Nanobody mutations against a YolD-like family protein

The target is a YolD-like family protein from Holdemanella, possibly a single domain of it: KNFKEMIQECEVEIVSPRILSQDDYEILNKRVHEIQKGKLVTIEYYDRINYKRITGVVSKINLDTQILQIVKTKINLKQISYIQLEE

The starting nanobody, numbered sequentially along its chain: QVQLVESGGGLVQAGGSLRLSCAASGFTSSNYYMHWYRQAPGKEREWVAAISSSGSSTHYADSVKGRFTISRDNAKNTVYLQMNSLKPEDTAVYYCNVLEYSGYTLGEFYWGQGTQVTVSS

A model of the two together, with the target as the first chain:
Amino acid sequence: KNFKEMIQECEVEIVSPRILSQDDYEILNKRVHEIQKGKLVTIEYYDRINYKRITGVVSKINLDTQILQIVKTKINLKQISYIQLEE
Amino acid sequence: QVQLVESGGGLVQAGGSLRLSCAASGFTSSNYYMHWYRQAPGKEREWVAAISSSGSSTHYADSVKGRFTISRDNAKNTVYLQMNSLKPEDTAVYYCNVLEYSGYTLGEFYWGQGTQVTVSS
């Protein structure tokens, strides 16, 4: 089954992704290098269904696999639409 | 296919200079940020510098500010890192990293193979 067929079976509405302004994209690019283990961050990401937001301490970041882990939640860096460093 | 090729690394005496290049190909757009990272043996990869797609905005880690200059030549799809006043602690493999603008999110991360910089005392 493809992704659309699975969503139809679950009757889940897909939220369309929002376009980032150039200013938002530049802020996002600036902040991505500041994420490191032990930082308290708020991350918004898009999972092809909806936007999700999580606040927590970064437990792991792997630049080769592009995986950010906050507690037990794993986020692919390419899905990130918003970063806030909480300090 | 997107490809990033670093070059310009080598052995240099402390106080010397090197210029690194990162040639990019395979992108469908010129709208991408470029970062330089480095990784010394036994250490985590650390961010060094970044440049916006137009070249108008540049950013540097505190450890290299005033010594390193990032620039780009968009006609050649090449980004440079001019490293002056090199110190032994600058010894590392230097990687370029490109984040391709997706319109919605950070988008794809692309990495080069790295180029070795060794600074002797």

Every structure and binding outcome here is a computed prediction, and none has been measured.

1. The first trial makes N31Y in CDR1 of the starting design, where the asparagine hydrogen-bonds to target Q22. After this mutation, the binder is predicted to gain affinity. The tyrosine packs against Q22 instead, suggesting that a broad ring serves better here than a small polar group. This variant becomes the template, the best design so far and the base for the next trial.

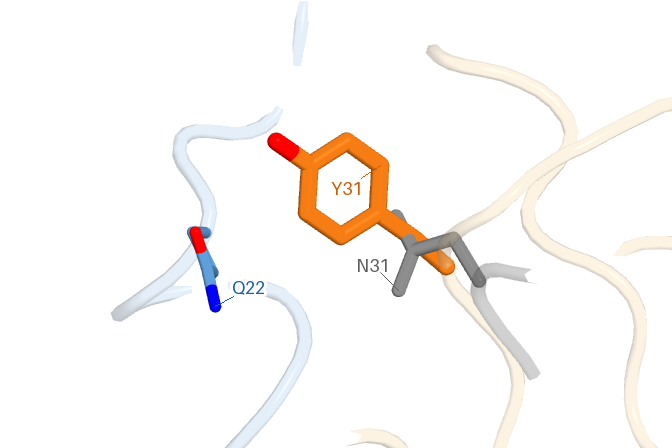
N31Y beside target Q22, with the old side chain in gray, the new one in orange and target residues in blue. These views use one predicted model apiece and draw its polar contacts as dashes; the text goes by what most predictions agree on, which may be fewer bonds.

2. L106F changes a CDR3 leucine that nestles against target L28, V32 and L77, with backbone hydrogen bonds to Y25 and I80. Under this mutation, the modelled interface becomes weaker. The ring also reaches target K78 and I83, but the bond to Y25 disappears. This greasy site may simply fit leucine's shape better, and L106 stays.

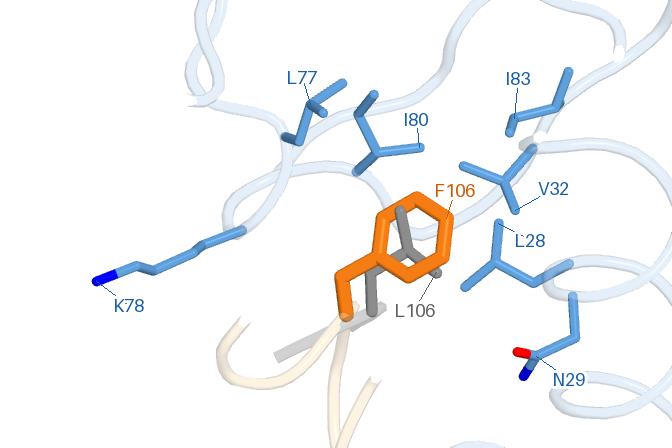
L106F with target L28, N29, V32, L77, K78, I80 and I83.

3. Y33T shortens a CDR1 tyrosine that hydrogen-bonds to target E26 and lies against E26 and N29. With this mutation, the template is expected to remain the better binder. Threonine touches only N29. Binder S53 picks up a hydrogen bond to E26, but that apparently cannot replace the ring's coverage of the helix.

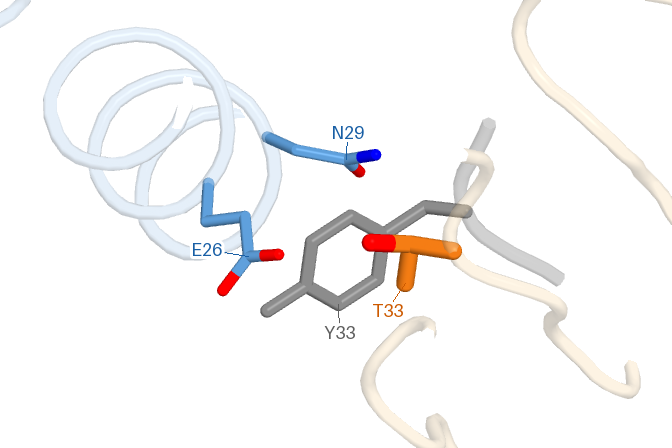
Y33T with target E26 and N29.

4. Y33V replaces the same tyrosine, the partner of target E26 and N29, with a small nonpolar side chain. The binder shows a predicted loss in affinity relative to the template. Valine also keeps only N29, while binder S53 bonds to target Q22. Losing E26 is again a plausible cost, and the tyrosine is kept.

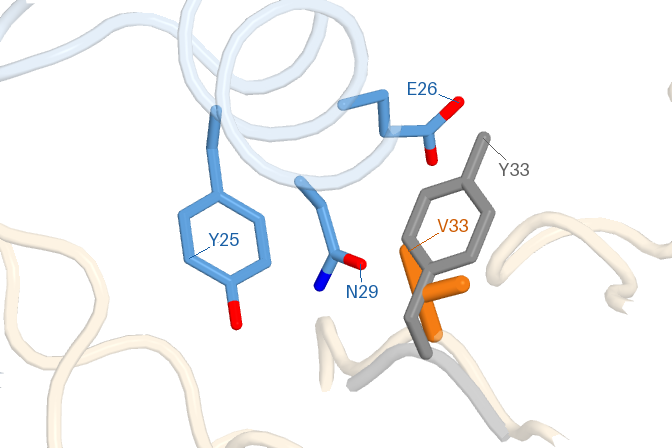
Y33V with target Y25, E26 and N29.

5. L99I alters a CDR3 leucine whose backbone hydrogen-bonds to target Y25. Under this mutation, the interface is computed to become stronger, and the variant becomes the template. Isoleucine only grazes target Y25 and N29, so the contacts do not explain the gain. Branching nearer the backbone might help hold the loop in shape.

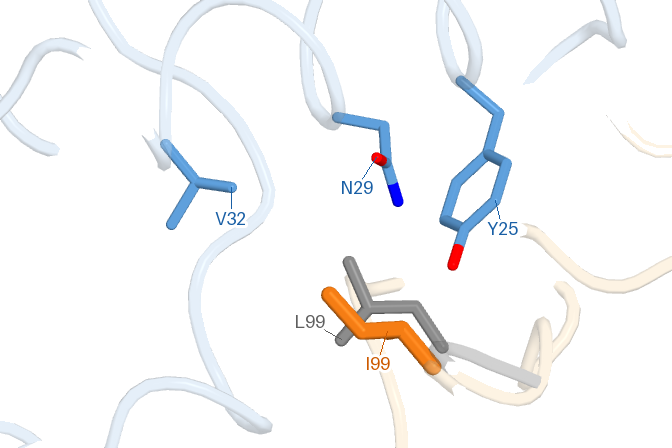
L99I with target Y25, N29 and V32.

6. Y33T is tried on the new template, where the tyrosine covers target Y25, E26 and N29 and hydrogen-bonds to E26. The template is predicted to stay the better binder. Threonine packs and bonds with N29, and the backbone of binder I99 bonds to Y25. These additions probably fall short of what the ring supplied.

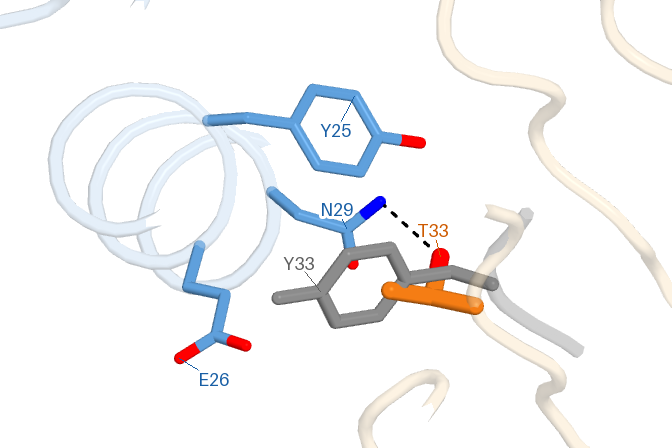
Y33T in the I99 background, with target Y25, E26 and N29.

7. Y33V also returns, removing the same tyrosine from target Y25, E26 and N29. After this mutation, the binder is expected to lose affinity. Valine rests on N29 alone, although binder I99 again gains its backbone bond to Y25. Shrinking position 33 seems costly when nothing else is changed, so the template stands.

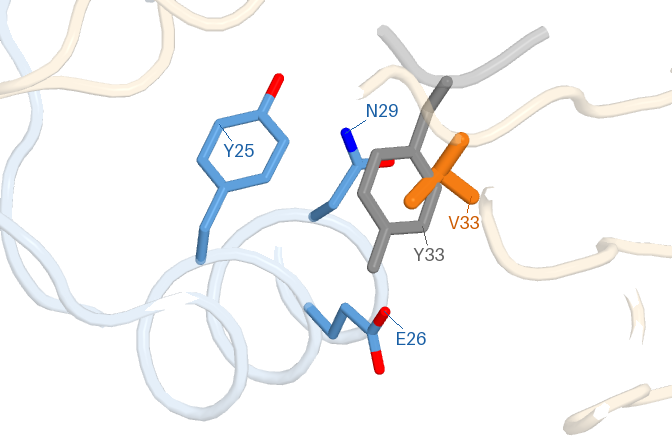
Y33V in the I99 background, with target Y25, E26 and N29.

8. This trial combines Y33V, S56G and F109N. Y33 has the contacts just described, S56 in CDR2 has no lasting target contact, and F109 in CDR3 leans on target Q66 and L77, its backbone bonding to Q66. Under these mutations, the predicted interface becomes stronger, and all three enter the template. V33 now packs against both E26 and N29 and bonds through its backbone to Y25. N109 keeps Q66 and adds a hydrogen bond to the backbone of target L63, while G56 makes no steady contact. Elsewhere, binder S53 bonds to E26 and binder N97 to target H33, though some framework packing is lost. Since valine alone fared worse, its companions probably let the binder settle differently, but their effects cannot be separated.

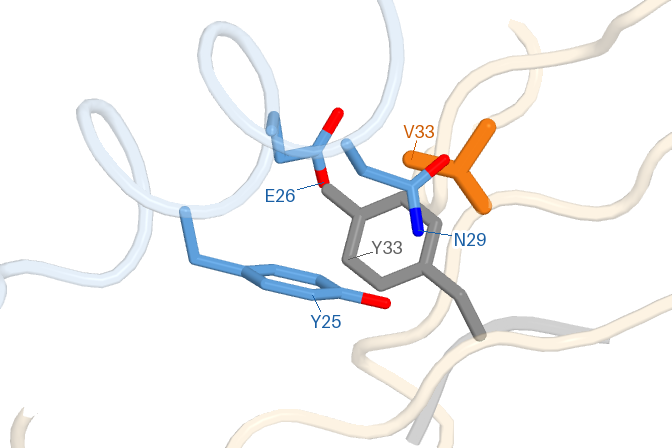
Y33V from the combined trial, with target Y25, E26 and N29.

9. Y31D, V33T and E108P come together. Binder Y31 rests on target Q22, V33 meets the helix at Y25, E26 and N29, and E108 in CDR3 forms a salt bridge with target K78. If these mutations go ahead, the template is predicted to be much the better binder. T33 hydrogen-bonds to E26, but D31 and P108 only brush the target. The lost ring, the lost charge pair and proline's backbone constraint could each contribute.

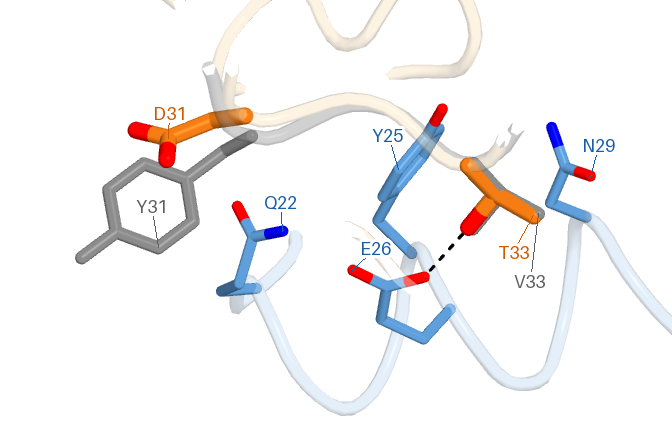
V33T and Y31D with target Q22, Y25, E26 and N29.

10. H59K replaces a CDR2 histidine that lies against target K30. After this mutation, the binder shows a computed drop in affinity, so H59 stays. The lysine forms a salt bridge with target E34 but no longer packs against K30, and binder Y104 and T105 lose some packing. An exposed salt bridge competes with water and may be worth less than the contacts surrendered.

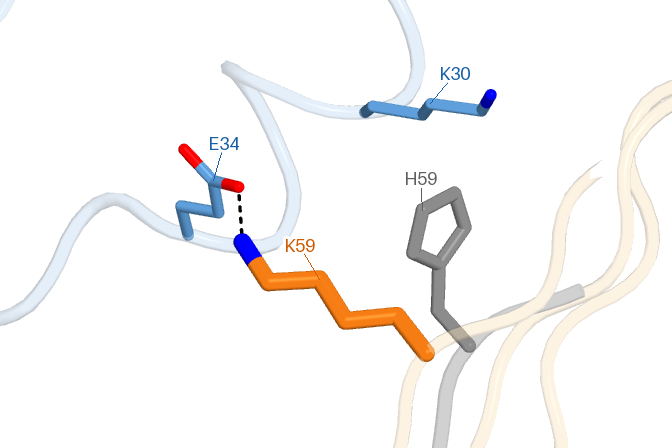
H59K with target K30 and E34.

11. L106R puts a charge in place of the leucine, which now packs against target Y25, L28 and V32 and pairs backbones with I80. The interface is predicted to become far weaker, and the mutation is dropped. No reliable bound arrangement emerges, so new contacts cannot be assigned. Burying arginine among nonpolar side chains would likely cost too much of its hydration.

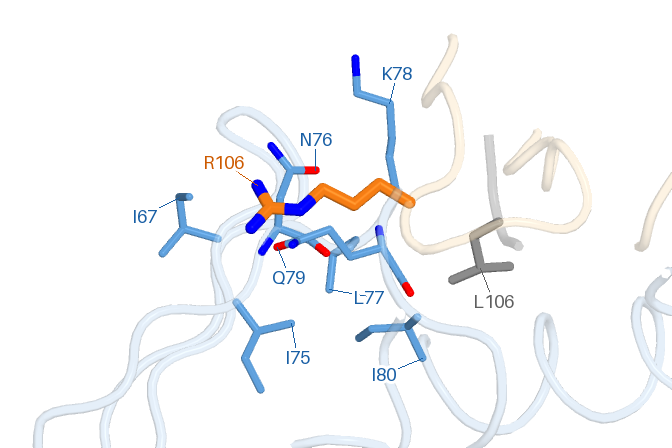
L106R laid onto the template's pose, with target I67, I75, N76, L77, K78, Q79 and I80.

12. H35S trims a CDR1 histidine that hydrogen-bonds to target N29 and H33 and also packs against the latter. With this mutation, the template is expected to remain the better binder by a wide margin. Serine keeps a bond to H33 but loses the packing and the link to N29, and binder N97 lets go of H33. The histidine ring seems to hold this polar cluster together.

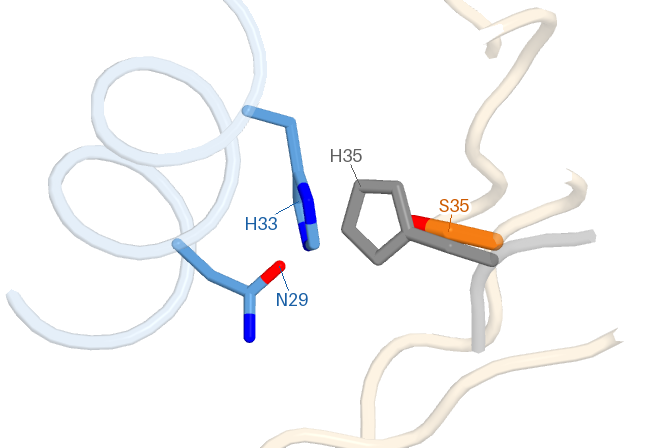
H35S with target N29 and H33.

13. Y101I changes a CDR3 tyrosine that touches target L20, Q22 and Y25 and hydrogen-bonds to the L20 backbone. The binder is predicted to lose affinity, leaving the template unchanged. Isoleucine retains packing with L20 and Y25 but loses the bond, and both it and binder Y31 lose touch with Q22. A branched nonpolar group may sit poorly beside this exposed backbone.

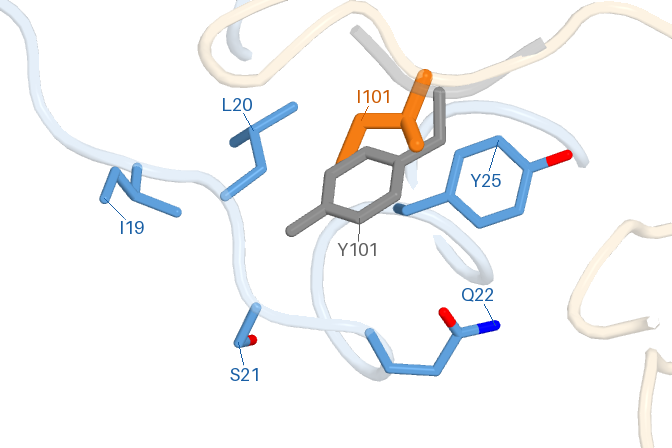
Y101I with target I19, L20, S21, Q22 and Y25.

14. I99M, L106F and G107R all fall in CDR3. I99 touches target H33 and bonds through its backbone to Y25 and N29, L106 occupies its nonpolar site, and the G107 backbone bonds to target Q66. Under these mutations, the modelled interface becomes much weaker, and none is kept. M99 trades N29 and H33 for target L77, F106 loses the backbone pairing with I80, and R107 keeps the Q66 bond. Added bulk may distort the loop. L106F was unfavorable alone on an earlier template, but its share here is unknown.

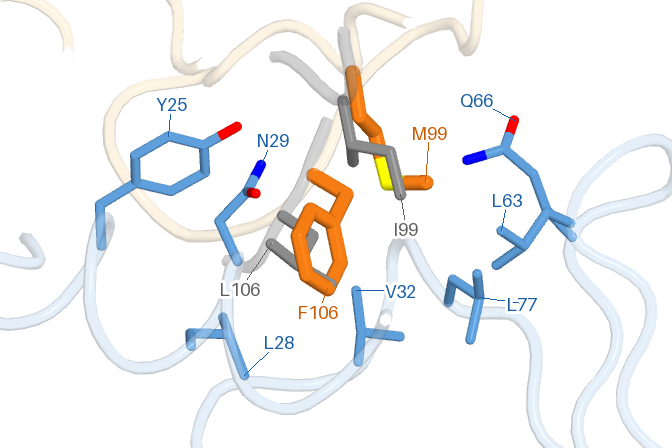
L106F and I99M with target Y25, L28, N29, V32, L63, Q66 and L77.

15. Y101S again replaces the tyrosine that meets target L20, Q22 and Y25. With this mutation, the template is predicted to be outperformed, and the variant takes its place. Serine keeps only the packing against Y25, so the contacts do not account for the gain. The tyrosine's bond to L20 is evidently dispensable, and a small polar residue may suit this loop position better than either tyrosine or isoleucine.

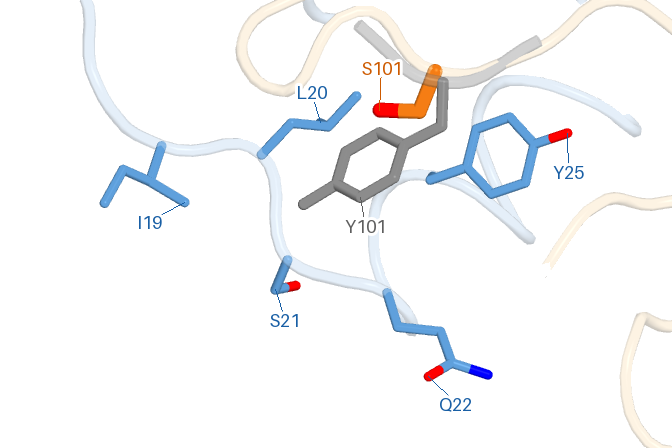
Y101S with target I19, L20, S21, Q22 and Y25.

16. N97Y, G103Q and G107S enlarge three CDR3 residues. N97 hydrogen-bonds to target H33, while the glycines use their backbones to bond to target L20 and Q66, respectively. After these mutations, the binder shows a large predicted loss in affinity, and the template stands. Q103 and S107 keep those bonds, but Y97 leaves H33 and merely skims target L63, and binder I99 loses N29 and H33. Disruption around H33 is a plausible cause, though replacing the flexible glycines may also matter.

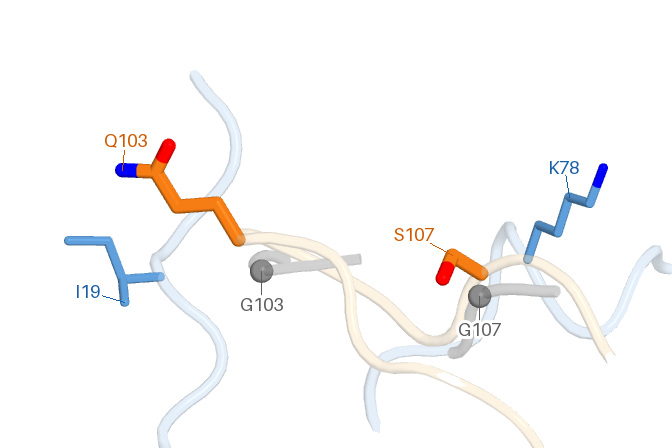
G103Q and G107S with target I19 and K78.

The best design overall comes from trial 15 and carries N31Y, Y33V, S56G, L99I, Y101S and F109N. Its interface is modelled with confidence, and it is predicted to bind far better than the start.

Its sequence is: QVQLVESGGGLVQAGGSLRLSCAASGFTSSYYVMHWYRQAPGKEREWVAAISSSGGSTHYADSVKGRFTISRDNAKNTVYLQMNSLKPEDTAVYYCNVIESSGYTLGENYWGQGTQVTVSS

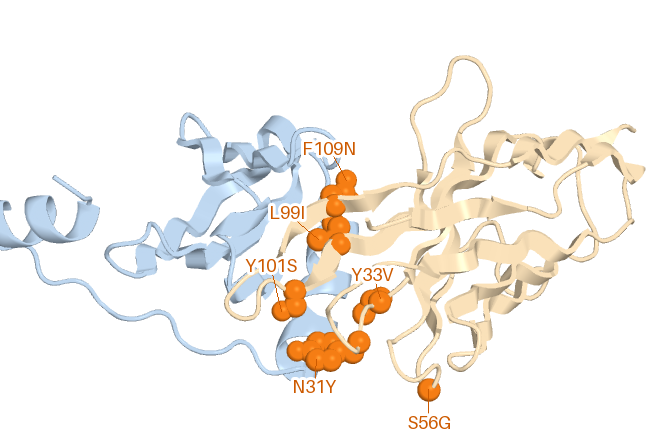
The final complex, with the target in pale blue, the binder in pale orange and side chains that differ from the start as orange spheres.

Against this target, the predictions favor a CDR3 anchored by leucine at 106, which packs against target L28 and V32 and pairs backbones with I80. Around it, binder G103 and G107 supply backbone bonds, Y104 covers target P17 to I19, and E108 pairs with target K78, though none of these is tested alone. Along the target helix, the predictions favor histidine at binder 35 for N29 and H33, supported by N97, and histidine at 59 against K30. They also prefer isoleucine at 99, a small polar serine at 101 and tyrosine at 31, although that tyrosine has no steady contact in the final model. Valine at 33 is favored only in company with G56 and N109.

The predictions argue against a charge or an aromatic ring at 106, serine at 35, lysine at 59, isoleucine at 101, shrinking 33 on its own and enlarging several CDR3 residues at once.